Interviewer: The target is a bacterial SnoaL-like domain protein: MTEELTAFMQAYERANNSHVWANVAPMVAADATYWFTDGSYKGIEEIHQAVEATFEKLQDEVYKITELKWPVVSENVAVCTYKFSWQATIDGVKHSGGGRGTNVLEKQNNTWMIVHEHLSK

The starting binder is a nanobody, numbered sequentially rather than by an antibody scheme: EVQLVESGGGVVQPGGSLRLSCAASGFTFSGYVMEWVRQAPGKGPEWVSSIGKKGDTTLYADSVKGRFTISRDNSKNTLYLQMNSLRPEDTALYYCARGFSFGGRSIAGYYDYSSQGTLVTVSS

Predicted complex (target, then binder):
């Protein structure tokens, strides 16, 4: 159970590092909500625009998820917490950052989907 | 043409309050994160605060938390900074800036356009 969920979040990390929205989109529920430090995004269209803008702006990004924990796990719902870090080139200058994440996952049609993500410092 | 025009600066005693405004034009205001930045004489720019597109997410530099409040009115294309409990070290040129979203990758003070600035002097 937890091995499958951890593999899902590892795949999500890889999808984010690919900078290809088509790799991320299958993991995100159509009515998901994402809360970032710069704004709140409701539904896959707003999330797509926010994620694509990130992919276009951050060059050579390395995005890492660490300290992944599963405070809630059931057959159809799971909640994880983690730390994230990133480093990238933005407008020719190297930047880095990070924070903490919380994701709510729900099994929809026998497939795990992110229904909520909250990133904070 | 993107324009940001701020107002509300002045001279105030320590412990006093000021409210800054920033009028925006030439772009869809509600589509952008907005920021306040300050620059004390002889020093580099210091990020003060950011507010998300809908006004529901706010961030503050540690030096101003609890004293300053950022807000926006998207129907008036206006950004605000309420500054309370002002201190001499808050003396600076304050300007507003247009930020943009990074989808969870946050860098305070990252912006493409800024206003000219309004002087705030905190002196007894």
């Amino acid at each position: 159970m937890t091995e499958e969920l951890t593999a899902f979040m590892q795949a999500y990390e890889r999808a984010n590092n690919s900078h290809v929205w088509a790799n991320v989109a299958p993991m995100v529920a159509a009515d998901a909500t994402y809360w970032f430090t710069d704004g709140s995004y409701k539904g896959i269209e707003e999330i797509h625009q926010a994620v694509e803008a990130t992919f276009e702006k951050l060059q050579d990004e390395v995005y890492k998820i660490t300290e992944l924990k599963w405070p809630v796990v059931s057959e159809n719902v799971a909640v994880c917490t983690y730390k994230f870090s990133w480093q990238a080139t933005i407008d020719g200058v190297k930047h880095s950052g990070g924070g903490r994440g919380t994701n709510v996952l729900e099994k929809q049609n026998n497939t795990w989907m992110i229904v909520h993500e909250h990133l904070s410092k | 043409e993107v324009q940001l025009v701020e107002s509300g600066g002045g001279v105030v005693q320590p412990g006093g309050s000021l409210r800054l405004s920033c009028a925006a034009s030439g772009f869809t205001f509600s589509g952008y994160v907005m920021e306040w930045v300050r620059q004390a004489p002889g020093k580099g720019p210091e990020w003060v605060s950011s507010i998300g597109k809908k006004g529901d997410t706010t961030l503050y530099a540690d030096s101003v938390k609890g004293r300053f409040t950022i807000s926006r009115d998207n129907s008036k294309n206006t950004l605000y900074l309420q500054m309370n409990s002002l201190r001499p070290e808050d003396t600076a040129l304050y300007y507003c800036a247009r930020g943009f979203s990074f989808g969870g990758r946050s860098i305070a003070g990252y912006y493409d356009y800024s206003s000219q600035g309004t002087l705030v002097t905190v002196s007894s």

Designer: Every structure and binding effect here is computed, not measured.

Interviewer: The first mutant changes binder phenylalanine 100 to leucine. What happens?

Designer: Phe100 rests against target Lys57. The change is predicted to be helpful, and this mutant becomes the incumbent, the design that later changes build on. Leu100 has no lasting target contact, but binder Phe102 gains packing with target Leu58, while binder Gly103 loses a backbone hydrogen bond to target Thr54. The smaller side chain may let the loop settle differently.

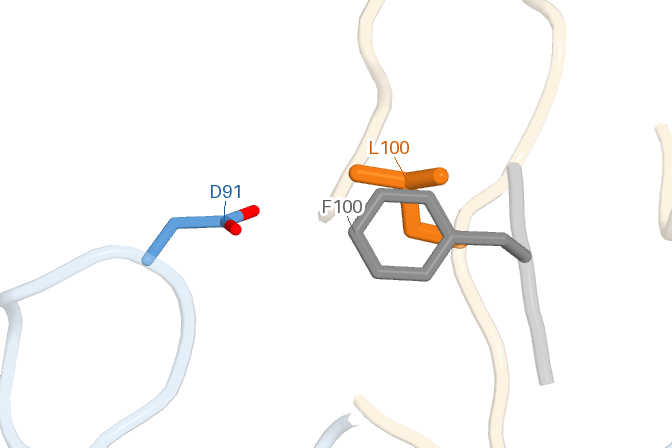
Phenylalanine 100 to leucine near target Asp91, with the old binder laid onto the new pose, the old side chain gray, the new one orange and target residues blue. Here and below, any dashes link polar atoms that lie close in one sampled model; the text counts only contacts that most of the models share.

Interviewer: What about binder serine 101 to proline?

Designer: Ser101 only grazes target Asp38. Proline is computed to be unfavorable, so serine stays. Pro101 makes no steady contact, although binder Arg105 gains packing against target Glu61. Proline restricts the backbone, which may not suit this loop.

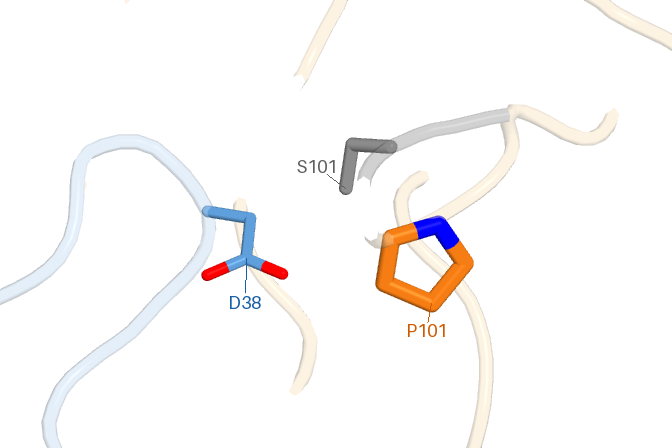
Serine 101 to proline, beside target Asp38.

Interviewer: And binder arginine 105 to tyrosine?

Designer: Arg105 lies against target Thr54, Leu58, Tyr63 and Trp86 and forms a salt bridge with Glu61. The change is predicted to be very harmful and is dropped. The mutant has no reliable placement on the target. Arginine probably suits this site because its long chain fits among those residues while its charge reaches the glutamate.

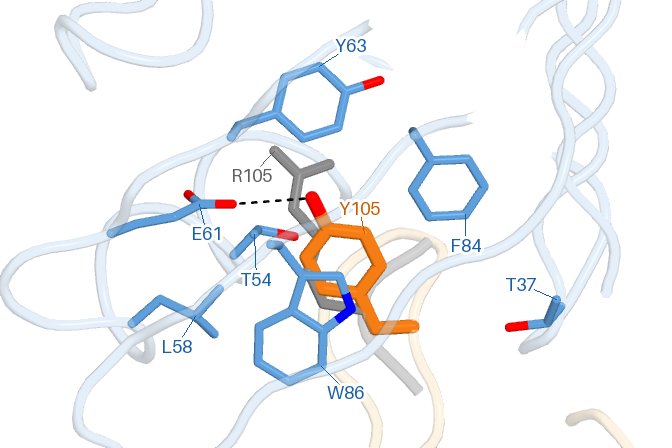
Arginine 105 to tyrosine, with target Thr54, Leu58, Glu61, Tyr63 and Trp86.

Interviewer: Suppose the binder takes valine 33 to threonine, phenylalanine 102 to proline and isoleucine 107 to leucine together.

Designer: Val33 touches target Asp38, and Ile107 touches target Trp86 and His95. Phe102 meets target Thr54, Lys57, Leu58 and Ile90, and its backbone hydrogen-bonds to Thr54. The combination is computed to be unfavorable, so the incumbent stands. Thr33 keeps its contact, but Pro102 retains only Lys57 and Leu58, and both Leu107 and binder Tyr110 lose target His95. Thinner packing is a plausible cause, though no single change can be blamed.

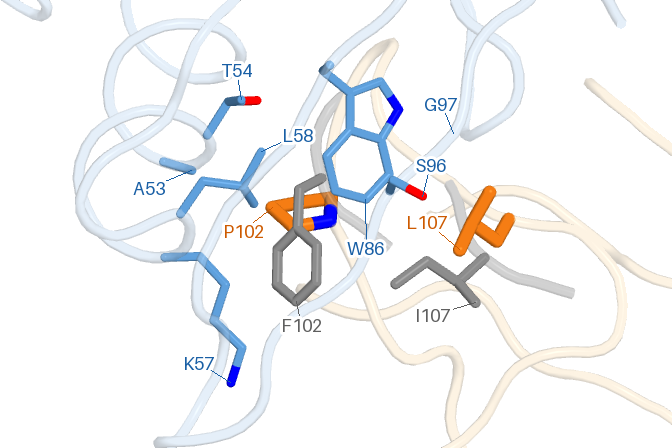
Phenylalanine 102 to proline and isoleucine 107 to leucine, with target Thr54, Lys57, Leu58 and Trp86.

Interviewer: How does binder valine 33 to lysine fare?

Designer: Val33 sits against target Asp38. Lysine is predicted to be harmful and is not kept. Despite its opposite charge, it merely brushes the aspartate and forms no salt bridge. A compact side chain may fit this spot better.

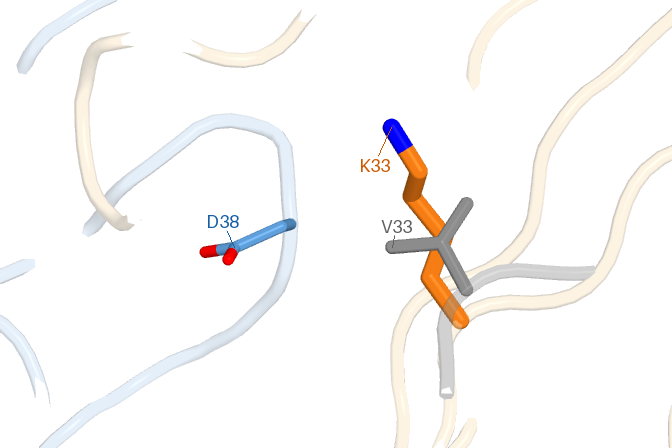
Valine 33 to lysine, beside target Asp38.

Interviewer: Next come binder threonine 57 to valine, glycine 103 to histidine and serine 106 to lysine, in one mutant.

Designer: Thr57 touches target Thr37, Ser106 hydrogen-bonds to it, and the Gly103 backbone bonds to target Thr37 and Asp38. Together the changes are computed to be strongly unfavorable, and none is retained. No trustworthy bound arrangement emerges. Larger side chains might crowd this close approach, but the three effects cannot be separated.

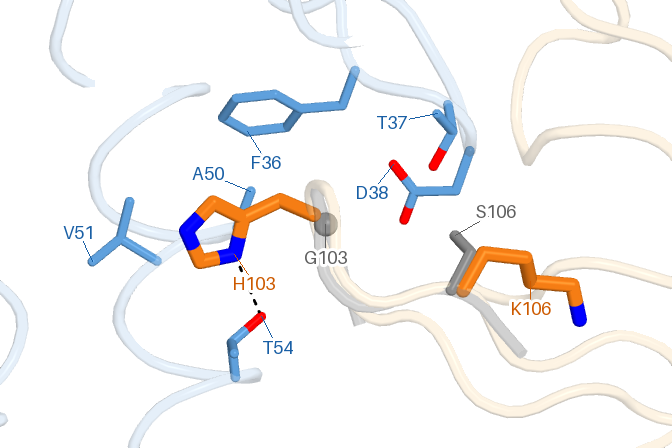
Glycine 103 to histidine and serine 106 to lysine, with target Phe36, Thr37, Asp38 and Thr54.

Interviewer: What does binder phenylalanine 102 to lysine do?

Designer: Phe102 covers target Thr54, Lys57, Leu58 and Ile90, with its backbone bonded to Thr54. Lysine is predicted to be very harmful, so the ring stays. The complex is too uncertain for its contacts to be read. Trading a broad nonpolar surface for a positive charge near target Lys57 is a likely problem.

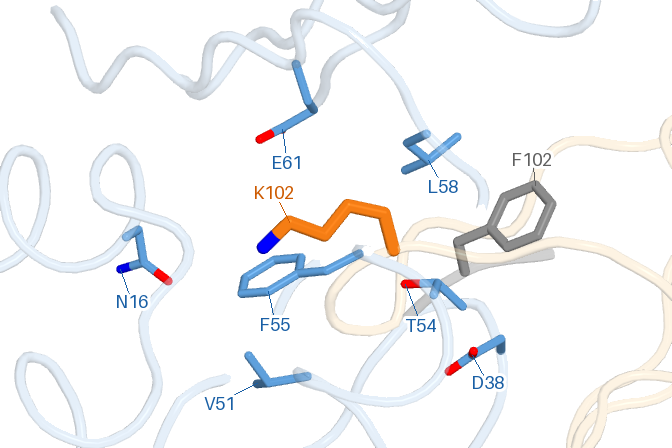
Phenylalanine 102 to lysine, with target Asp38, Thr54, Phe55, Leu58 and Glu61.

Interviewer: Now take binder isoleucine 107 to valine, alanine 108 to valine and tyrosine 110 to phenylalanine.

Designer: Ile107 contacts target Trp86 and His95, Tyr110 also meets His95, and Ala108 has no steady partner. This set is computed to be favorable, and all three changes join Leu100 in the new incumbent. Val107 and Phe110 keep the same partners, and Val108 still has none. Elsewhere, binder Thr57 gains a hydrogen bond to the backbone of target Thr37, and binder Gly103 gains a backbone-to-backbone bond with target Asp38. The loop may seat better overall, though the credit cannot go to any one change.

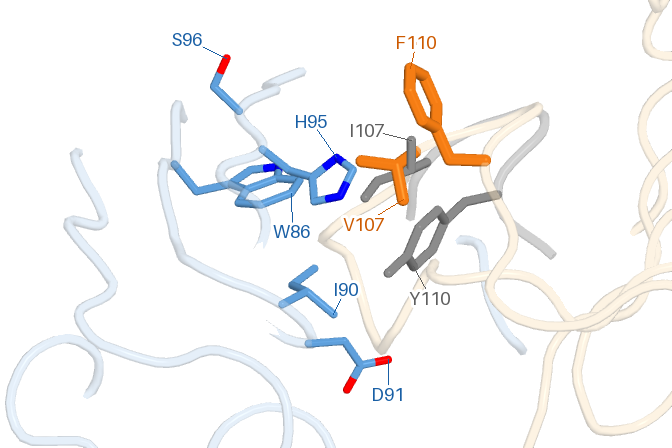
Isoleucine 107 to valine and tyrosine 110 to phenylalanine, with target Trp86, Ile90 and His95.

Interviewer: What about binder tyrosine 32 to glutamate?

Designer: Tyr32 makes only a glancing contact with target Lys57. The change is predicted to be very harmful and is discarded. Glu32 finds no steady partner, binder Lys53 loses its packing against target Asp38, and both newly gained hydrogen bonds disappear. The tyrosine may support the shape of the binding loops, which its direct contacts would not reveal.

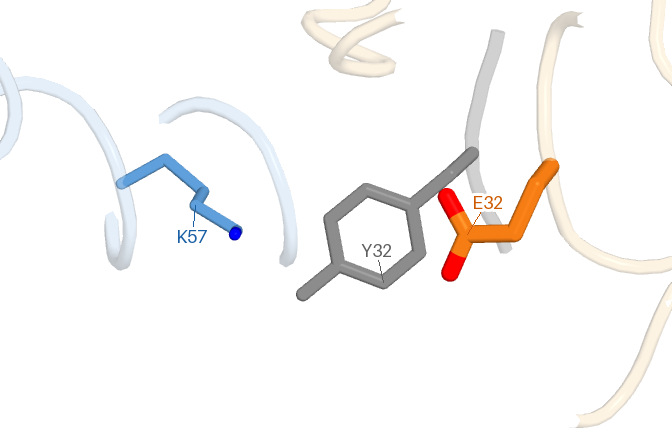
Tyrosine 32 to glutamate, near target Lys57.

Interviewer: And binder glycine 104 to isoleucine?

Designer: Gly104 lightly touches target Phe36, Thr37, Phe84, Trp86 and Leu119. Isoleucine is computed to be highly unfavorable, leaving the incumbent in place. The binder cannot be positioned with confidence. Although the surroundings are largely hydrophobic, there is probably no room for a branched side chain, or the loop needs glycine's backbone freedom.

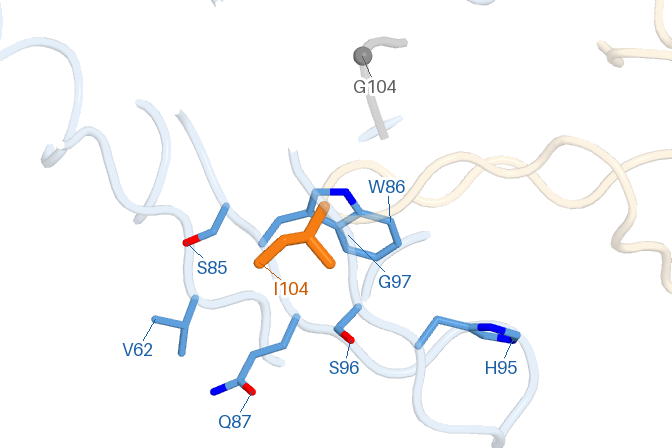
Glycine 104 to isoleucine, with the mutant laid onto the earlier design's pose, near target Trp86, Gln87 and His95.

Interviewer: What if binder glycine 103 to alanine, glycine 104 to leucine and aspartate 112 to asparagine come together?

Designer: Gly103 bonds through its backbone to target Thr37 and Asp38, Gly104 skims that largely hydrophobic patch, and Asp112 lies near the like charge of target Asp91. The trio is predicted to be very harmful and is set aside. No dependable pose results. Losing the glycines may outweigh any relief of charge repulsion, but the effect of Asn112 alone is unknown.

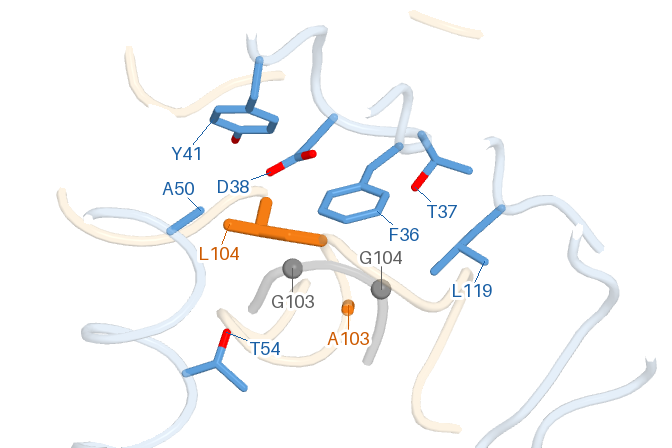
Glycine 103 to alanine and glycine 104 to leucine, with target Phe36, Thr37, Asp38 and Leu119.

Interviewer: How does binder arginine 105 to tyrosine fare on the present incumbent?

Designer: Arg105 still contacts target Thr54, Leu58, Tyr63 and Trp86 and pairs with Glu61. Tyrosine is again computed to be strongly unfavorable, so arginine remains. This time the ring keeps those packing partners, and it touches and hydrogen-bonds to Glu61. Binder Ser106 gains packing with target Thr37, while binder Val107 loses target His95. Both tyrosine mutants lack the positive charge, which suggests that a neutral hydrogen bond cannot replace the salt bridge.

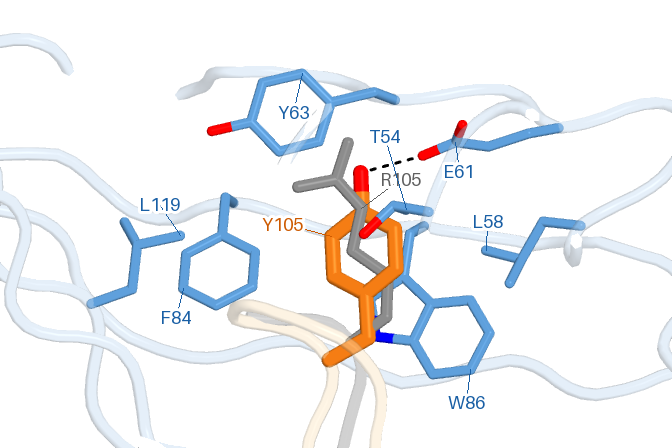
Arginine 105 to tyrosine, among target Thr54, Leu58, Glu61, Tyr63 and Trp86.

Interviewer: What happens with binder phenylalanine 102 to tyrosine?

Designer: In this incumbent, Phe102 leans on target Thr54, Lys57 and Leu58. The change is predicted to be harmless but offers no clear gain, so phenylalanine is kept. Tyr102 holds Lys57 and Leu58 and gives up Thr54. Set beside the lysine result, this suggests that the aromatic ring matters and the hydroxyl adds little.

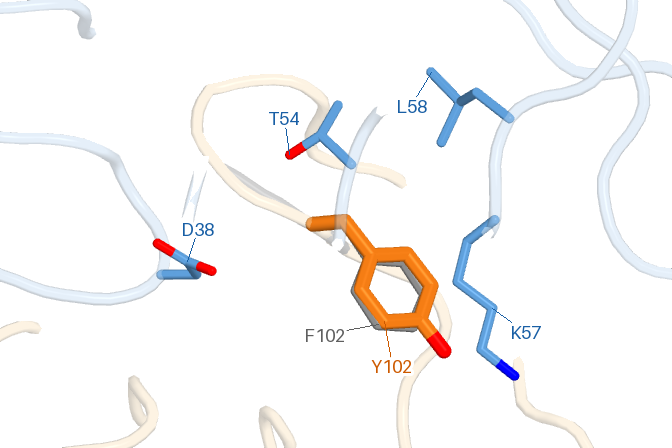
Phenylalanine 102 to tyrosine, with target Asp38, Thr54, Lys57 and Leu58.

Interviewer: And binder serine 106 to tyrosine?

Designer: Ser106 now only brushes target Thr37 and Trp86. This mutant is computed to be very unfavorable and goes no further. Tyr106 packs against Thr37, but binder Gly103 loses its bond to target Thr37 and its backbone-to-backbone bond with Asp38, and binder Val107 leaves target His95. The ring seems to gain its contact by displacing its neighbors.

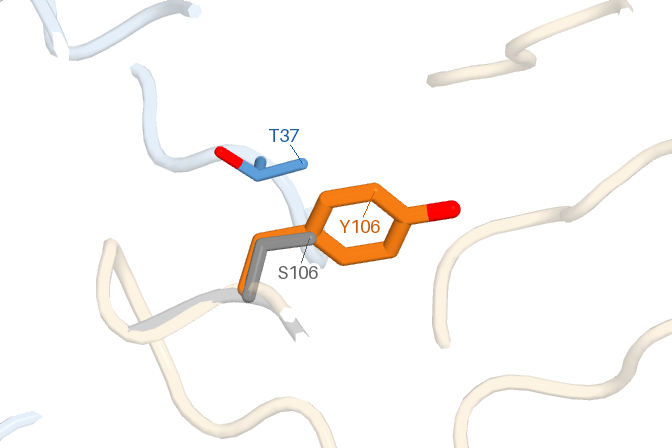
Serine 106 to tyrosine, beside target Thr37.

Interviewer: What about binder glycine 52 to glutamate?

Designer: Gly52 just reaches target Asp38. Glutamate is predicted to be highly harmful, so glycine stays. Glu52 presses against Asp38, while binder Lys54 loses its packing with target Tyr41 and binder Asp56 loses its hydrogen bonds to target Ser40. Added bulk and negative charge beside the aspartate probably push this loop away.

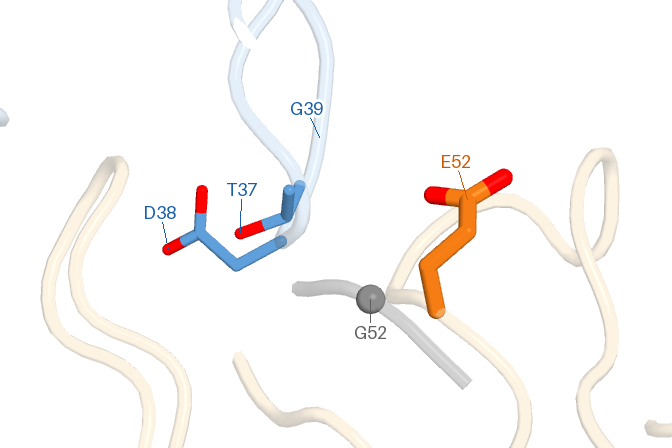
Glycine 52 to glutamate, with target Thr37, Asp38 and Gly39.

Interviewer: How about binder valine 33 to arginine?

Designer: Val33 still rests on target Asp38. Arginine is computed to be strongly unfavorable, and the incumbent holds. Arg33 only grazes target Thr37. Hydrogen bonds return between the binder's Phe102 backbone and target Thr54, and between binder Ser106 and target Thr37. However, binder Thr57 and Gly103 lose their bonds to Thr37, and Gly103 loses its backbone pairing with Asp38. As with lysine, a long positive side chain appears to fit poorly.

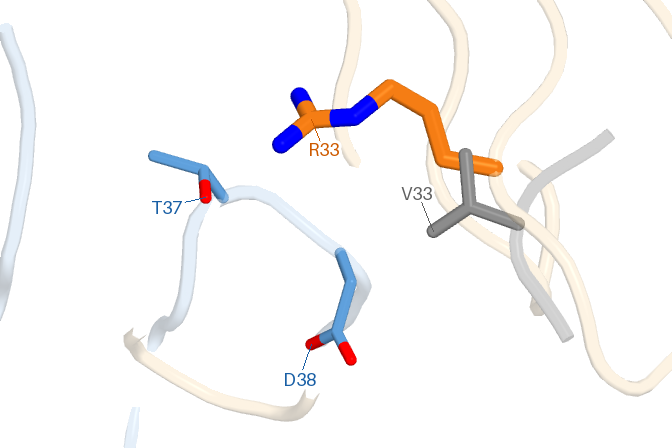
Valine 33 to arginine, with target Thr37 and Asp38.

Interviewer: Consider binder tyrosine 32 to leucine, arginine 105 to tyrosine and serine 106 to tyrosine together.

Designer: Tyr32 lightly contacts target Lys57, and Ser106 skims target Thr37 and Trp86. Arg105 has its usual packing and its salt bridge to target Glu61. The combination is predicted to be very harmful and is rejected. Its placement is too doubtful to describe. Each new tyrosine is strongly unfavorable alone in the predictions, which could explain the result and leaves the role of Leu32 open.

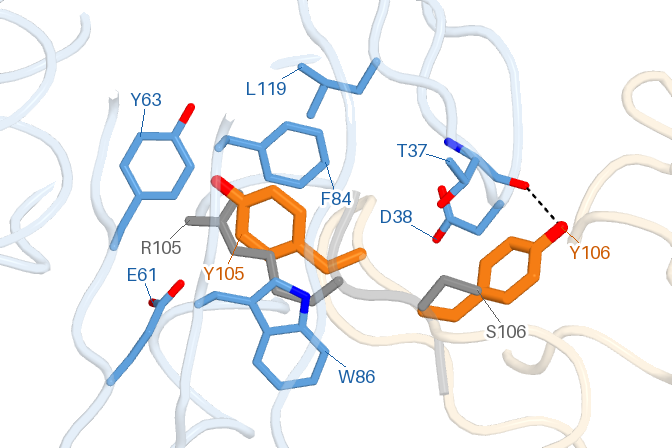
Arginine 105 to tyrosine and serine 106 to tyrosine, with target Thr37, Glu61, Tyr63 and Trp86.

Interviewer: Which design comes out best?

Designer: The incumbent, carrying phenylalanine 100 to leucine, isoleucine 107 to valine, alanine 108 to valine and tyrosine 110 to phenylalanine: EVQLVESGGGVVQPGGSLRLSCAASGFTFSGYVMEWVRQAPGKGPEWVSSIGKKGDTTLYADSVKGRFTISRDNSKNTLYLQMNSLRPEDTALYYCARGLSFGGRSVVGFYDYSSQGTLVTVSS

Relative to the start, it is computed to be far more favorable, and its interface is predicted with moderate confidence.

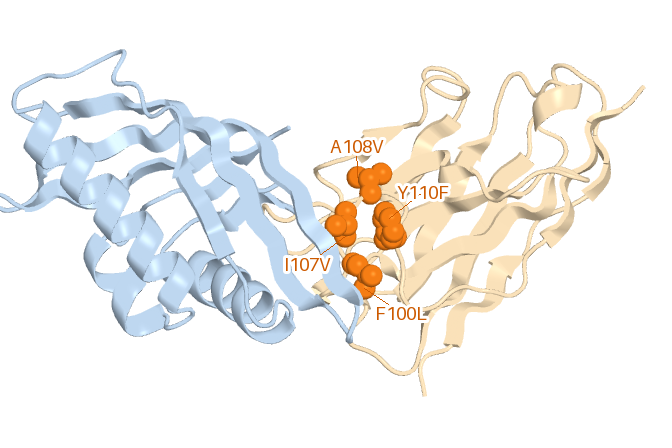
The whole final complex, with the target pale blue, the binder pale orange and the side chains that differ from the start as orange spheres.

Interviewer: So what does this target want from a binder?

Designer: The predictions favor arginine at binder position 105, paired with target Glu61 and lying against Thr54, Leu58, Tyr63 and Trp86, along with an aromatic ring at binder 102 over target Lys57 and Leu58. Nonpolar side chains complete that patch, with binder Leu100 on target Ile90, binder Val107 on target Trp86 and His95, and binder Phe110 on the same histidine.

They also favor a close polar fit along target Thr37 to Tyr41. Binder Gly103 and Thr57 supply hydrogen bonds there, and binder Lys53 meets target Asp38 through both backbone and charge. Binder Lys54 and Asp56 bond to target Ser40, and that lysine also forms a salt bridge with target Glu46.

That fit appears to depend on the binder keeping Tyr32, compact residues at 33 and 106, and glycine at 52, 104 and probably 103. The predictions argue against proline at 101, lysine at 102, tyrosine at 105, long positive side chains at 33, glutamate at 32 or 52, and bulk at 104 or 106.